Designing a minibinder against an archaeal MazG

How do you cover a helical surface where greasy side chains sit right beside charged ones? That is the problem at this site on an archaeal MazG nucleotide pyrophosphohydrolase. Burying hydrocarbon is generally favorable, but taking water away from a charge is costly unless it finds a partner.

The target sequence is: MNDQQAAVADFVETYDLETPPEFRLLDLVSEVGELAKDANTSTEYGTEPEELALASDEIGDVLFATLALADSLDIDAEAALEEALEKYERRMDADETPGSAE

The starting design, a helical minibinder of 78 residues, is: SSLEEDKEAIRQMIGMAIEILAHVANGEYEEAREVLEDLKEKYEEAAAEITDPELRRHLAKVEKFIDNMEEVVSGLLQ

Backbone model:
Amino acid sequence: MNDQQAAVADFVETYDLETPPEFRLLDLVSEVGELAKDANTSTEYGTEPEELALASDEIGDVLFATLALADSLDIDAEAALEEALEKYERRMDADETPGSAE
Amino acid sequence: SSLEEDKEAIRQMIGMAIEILAHVANGEYEEAREVLEDLKEKYEEAAAEITDPELRRHLAKVEKFIDNMEEVVSGLLQ
């Protein structure tokens, strides 16, 4: 993830696309909106292979926007994801092993 | 309008966009529609006045978001 965040930062610097964090947030919101629209307009979700390919491109756009936002805020996206995964693992472990009390 | 006033208008639209997504996530579709109508009005005002090329690029993203959310929210409301 740090390699991917660095690649995004390098792309932004290379093409002179530096943008304040609030506009990076706009980018992210816009990409999520597009994903939501494409999901909604596909009335038979998951039955068309070409729809899967479009979803792949939109995932890339959301990932780019997320990493660019994280970078603009000086957030280490890899560390943030690891913290989230540790949180999710604690929840899953608690559900599988309720302990001696329950 | 000044450049700073124009940036503030876009920041307000960003806030509205986030509010719409929060309403949709909570199943509050009529509330999402109401904020969407306010966002459309704000967008039209800003689009008529903002001339800065960089800010117009951001406005284009707001317009795309509005178009997408109109379709999403309409489908969720029927």

Every structure and outcome here comes from a computer prediction, not from a bench measurement.

The binder starts with helix 1 against the target stretch from Glu22 to Val29, and helix 3 running from target Phe23 to Lys37. Each candidate carries binder mutations made on the current lead, meaning the best design so far.

K64M with F65L reduces predicted binding relative to the starting design. On helix 3, binder Lys64 originally forms a salt bridge with target Glu34, while binder Phe65 covers target Val29 and Gly33. The candidate cannot be placed reliably on the target, and losing either the charge or the ring could be responsible.

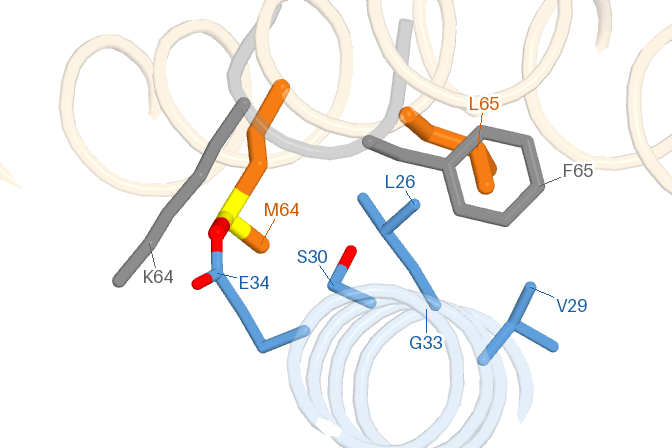
K64M and F65L near target Val29, Gly33 and Glu34, with old side chains gray, new ones orange and target residues blue. Throughout, dashed lines are the polar contacts of just the one model drawn; the description keeps to bonds found in a majority of the models.

Compared with the starting design, I10N with F65Y and G75A ranks lower for predicted binding. Binder Ile10 normally rests against target Phe23, and binder Gly75 grazes target Asn40. No dependable complex emerges, but added polarity at the hydrophobic contacts of binder positions 10 and 65 is a plausible cost.

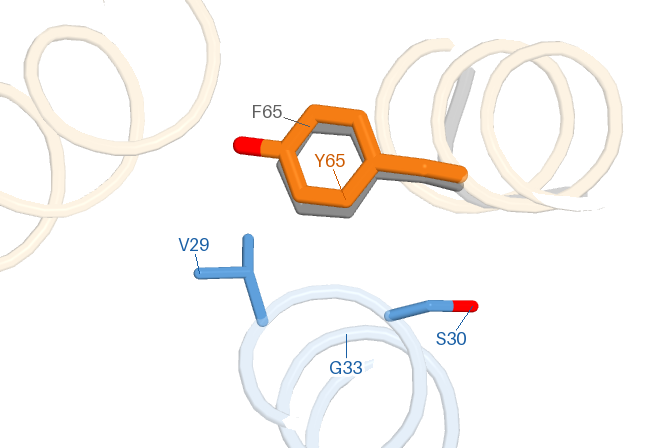
F65Y beside target Val29, Ser30 and Gly33.

I10V with I18R is probably a worse binder, going by the prediction. These helix 1 mutations shorten the side chain meeting target Phe23 and put a charge where isoleucine meets target Leu25. Either could weaken hydrophobic packing, though the new arrangement is uncertain.

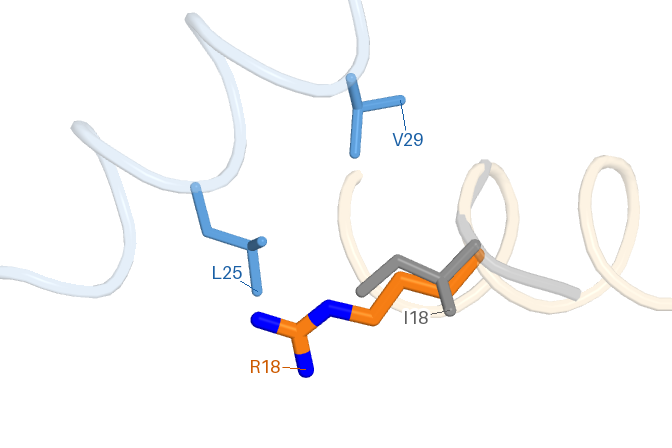
I18R laid onto the earlier design's pose, near target Leu25 and Val29.

K61Y with V62I and V72M gives a loss in predicted affinity. In the current lead, binder Lys61 and Val62 contact target Leu26, and binder Val72 meets target Ala36 and Lys37. The binder lysine also pairs with target Asp27, a salt bridge tyrosine cannot make, but the candidate's own contacts are unresolved.

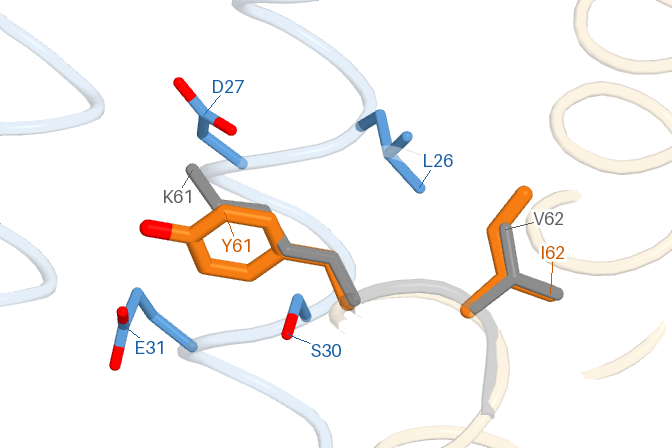
K61Y and V62I laid onto the earlier design's pose, near target Leu26 and Asp27.

I14L alone weakens predicted binding and leaves no convincing placement. Binder Ile14, on helix 1, nestles among target Glu22, Phe23, Leu25 and Leu26. Leucine is the same size but branches farther from the backbone, so shape appears to matter here.

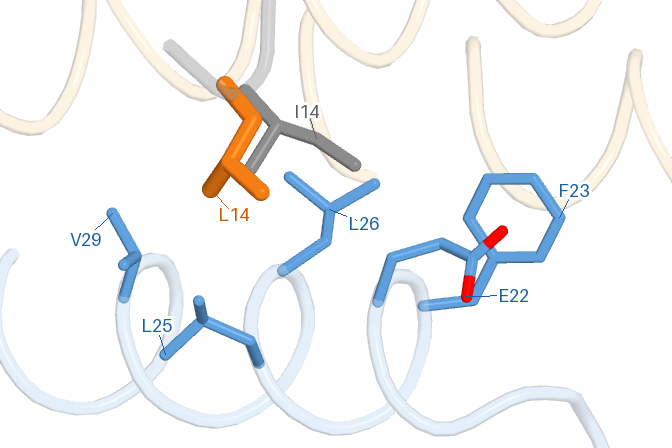
I14L among target Glu22, Phe23, Leu25 and Leu26.

I14V with E54Q ranks below the current lead for predicted binding, again without a trustworthy complex. Binder Glu54 has no lasting target contact, which makes the carbon removed from binder Ile14 the likelier cause.

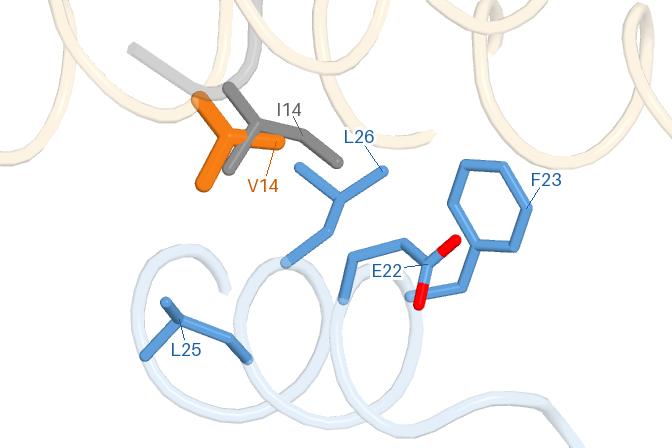
I14V among target Glu22, Phe23, Leu25 and Leu26.

M69Y with G75H is expected to be a worse binder. On helix 3, binder Met69 lies over target Gly33, and binder Gly75 sits near target Asn40. Rigid rings may fit poorly here, though the modelled placement is too uncertain to tell.

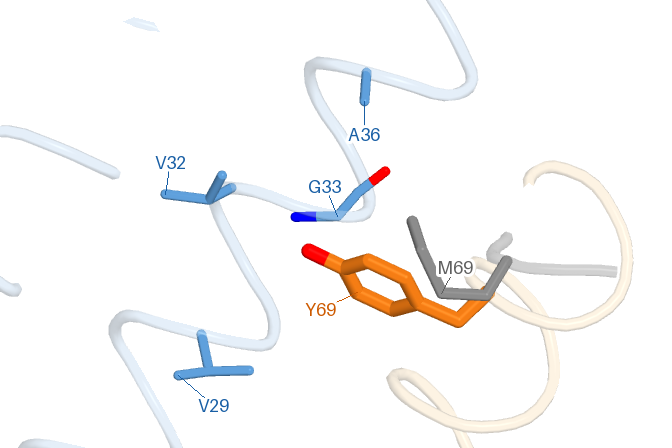
M69Y near target Val32, Gly33 and Ala36.

E37D with N68D gives a gain in predicted affinity. Binder Asn68 touches target Gly33 and Lys37, whereas its replacement, Asp68, gives up the glycine and forms a salt bridge with the lysine. Binder position 37, on helix 2, has no steady target contact either way. Charge pairing is the natural explanation, although neither mutation is tested alone. Both carry forward.

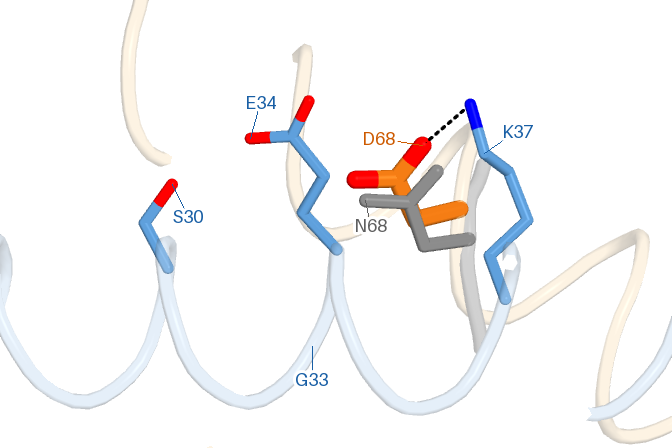
N68D near target Gly33, Glu34 and Lys37.

A17M with I18V and L76N greatly improves predicted binding. On helix 1, binder Ala17 only brushes target Val29, but Met17 packs against both target Leu26 and Val29. Binder position 18 shifts from target Leu25 to Val29. On helix 3, binder Leu76 hardly reaches target Asn40, while Asn76 hydrogen bonds to it and rests against target Tyr45.

The rest of the interface adjusts too. Binder Leu21, His58 and Val72 pick up target Val32, Leu26 and Asn40, respectively. Binder Ile14 leaves target Phe23, binder Val72 leaves target Ala36, and binder Asp68 loses its salt bridge. Fuller packing and the new hydrogen bond may outweigh those losses, but the credit belongs to the set, and all three mutations join the current lead.

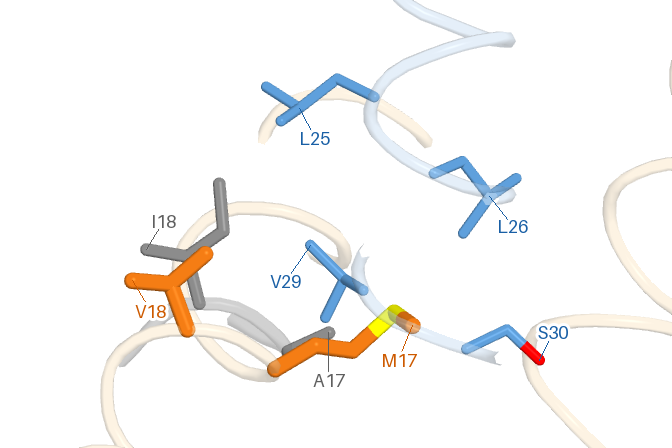
A17M and I18V near target Leu25, Leu26 and Val29.

Against this lead, F65L ranks far lower for predicted binding, with no reliable bound arrangement. Binder Phe65 lies on target Gly33, where the lack of a side chain exposes the helix backbone. A broad ring probably covers that spot better than leucine does. Tyrosine also appears in a losing candidate, so a ring alone may not suffice.

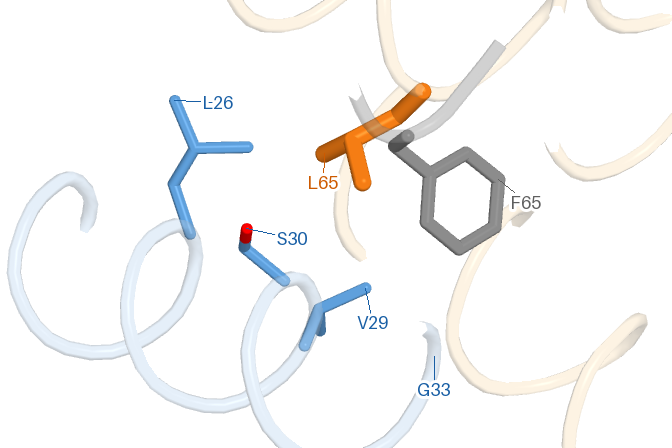
F65L near target Val29, Ser30 and Gly33.

M17G with E54D and V62A is probably a worse binder, as modelled. Binder Gly17 now only skims target Val29, binder Ala62 skims target Leu26 and Ser30, and binder position 54 loses a faint touch on target Pro20. Binder His58 also leaves target Leu26. Binder Ile10 picks up that leucine, but apparently cannot make up for the thinner packing.

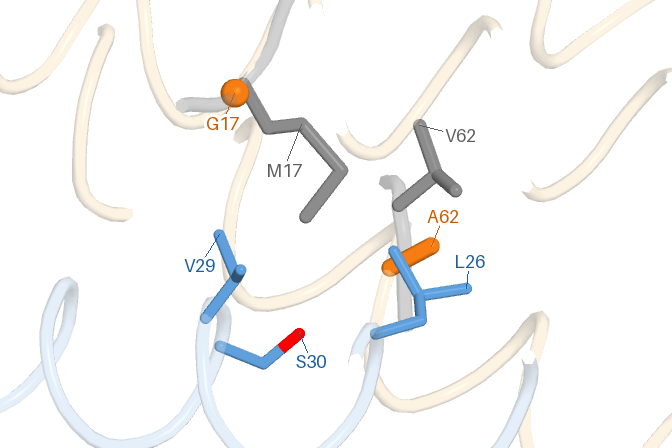
M17G and V62A near target Leu26, Val29 and Ser30.

M69F with E71D and V72I brings a large loss in predicted affinity. Binder Phe69 still meets target Gly33, and binder Ile72 adds target Ala36. However, the shorter binder Asp71 loses the glutamate's contacts with target Lys37 and Thr41, while binder Asn76 and Leu55 part from target Tyr45 and Phe23, respectively. Lost reach could be the cause, as could extra bulk shifting the helix.

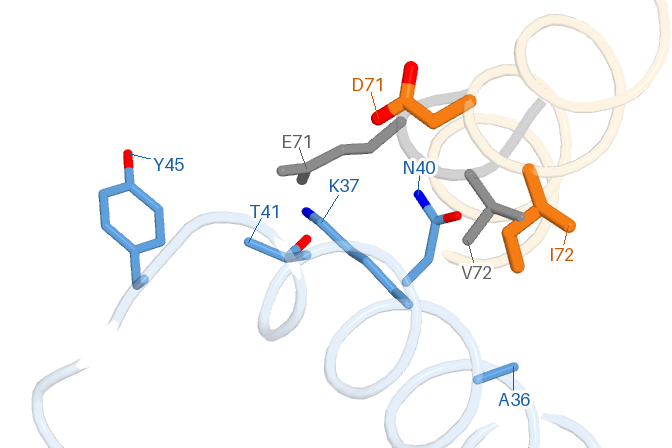
V72I and E71D near target Ala36, Lys37, Asn40 and Thr41.

N76S reduces predicted binding. Binder Ser76 scarcely reaches target Asn40, and both the hydrogen bond and the packing on target Tyr45 disappear. Polarity alone seems insufficient without the length and geometry of the amide.

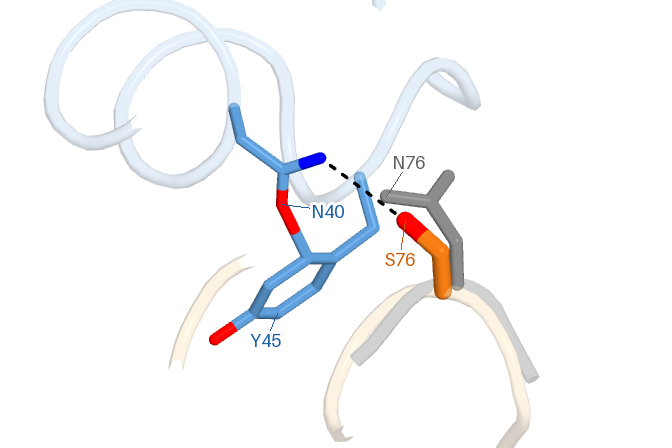
N76S beside target Asn40 and Tyr45.

V72D ranks far below the current lead for predicted binding. Binder Asp72 keeps the valine's contact with target Asn40 but loses target Lys37, and binder Asn76 loses its hydrogen bond. Binder Asp68 regains its salt bridge without rescuing the candidate. Partly burying a carboxylate in place of valine is likely expensive, even near a lysine.

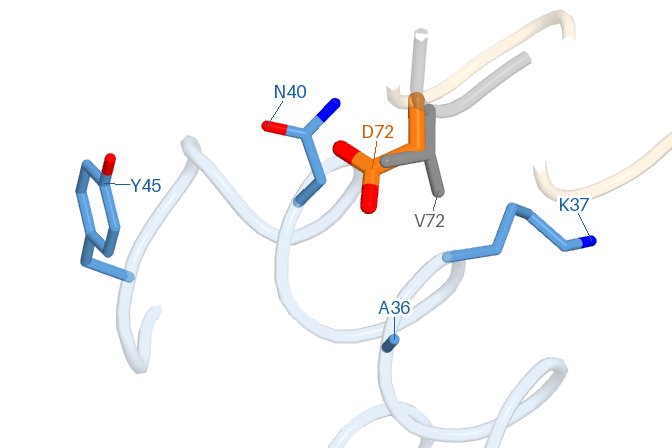
V72D near target Lys37, Asn40 and Tyr45.

R11G with K64R is expected to bind less well. Binder Arg64 preserves the salt bridge to target Glu34, whereas binder Gly11 gives up both packing and charge pairing with target Glu22. That makes R11G the stronger suspect, especially as glycine tends to destabilize helices.

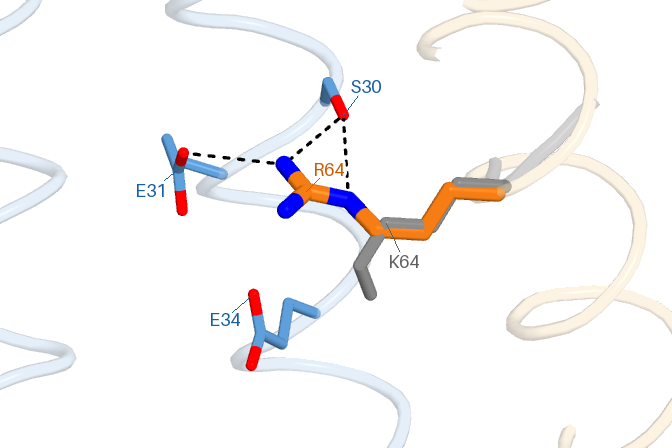
K64R near target Ser30, Glu31 and Glu34.

E71I gives a gain in predicted affinity and is kept. Binder Glu71 contacts target Lys37 and Thr41. Its replacement, Ile71, keeps the lysine, drops the threonine and makes a backbone hydrogen bond to target Tyr45, while binder Val18 slips off target Val29. Isoleucine may suit the lysine's hydrocarbon stem, and since its side chain cannot hydrogen bond, the new bond suggests a small change in seating.

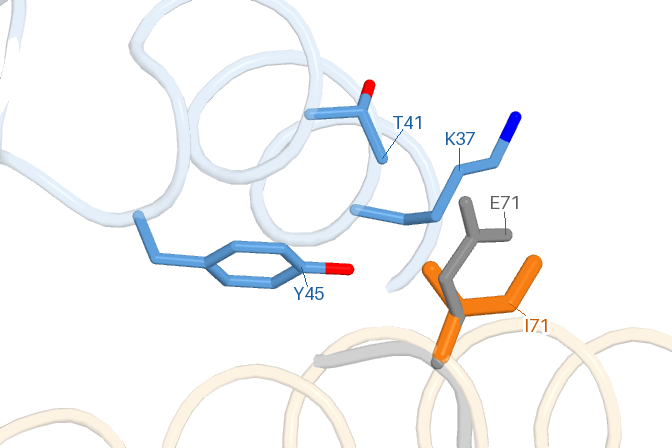
E71I near target Lys37, Thr41 and Tyr45.

That candidate is the best overall. It carries A17M, I18V, E37D, N68D, E71I and L76N, has a confidently modelled interface, and ranks far above the start for predicted binding.

Its sequence is: SSLEEDKEAIRQMIGMMVEILAHVANGEYEEAREVLDDLKEKYEEAAAEITDPELRRHLAKVEKFIDDMEIVVSGNLQ

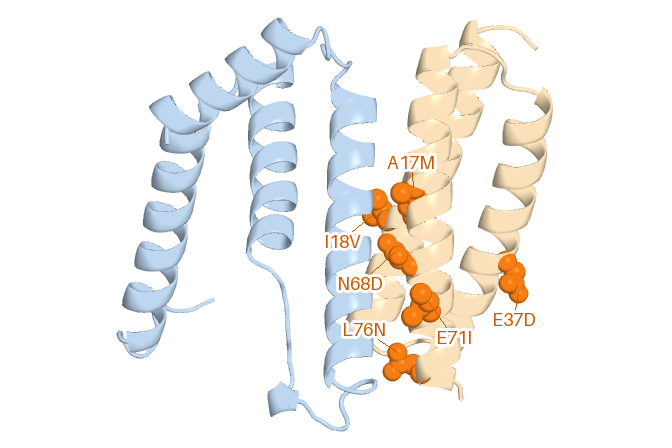
The whole final complex, with the target pale blue, the binder pale orange and side chains that differ from the start as orange spheres.

For this target, the predictions favor a closely fitted hydrophobic center. Binder Ile14, Met17 and Val62 gather around target Leu26, binder Ile10, Leu55 and His58 cover target Phe23, and binder Phe65 and Met69 lie over target Gly33. Along the edge, they favor keeping binder Arg11, Lys61 and Lys64 opposite target Glu22, Asp27 and Glu34, though those positions are only changed in combinations. Near target Lys37, Asn40 and Tyr45, the preferred binder residues are aspartate at 68, nonpolar side chains at 71 and 72, and a hydrogen-bonding asparagine at 76.

The predictions argue against shrinking the central side chains, putting an acid at binder position 72, or shortening binder Asn76. They also caution against treating hydrophobic residues as interchangeable, since leucine substitutes poorly for both binder Ile14 and Phe65.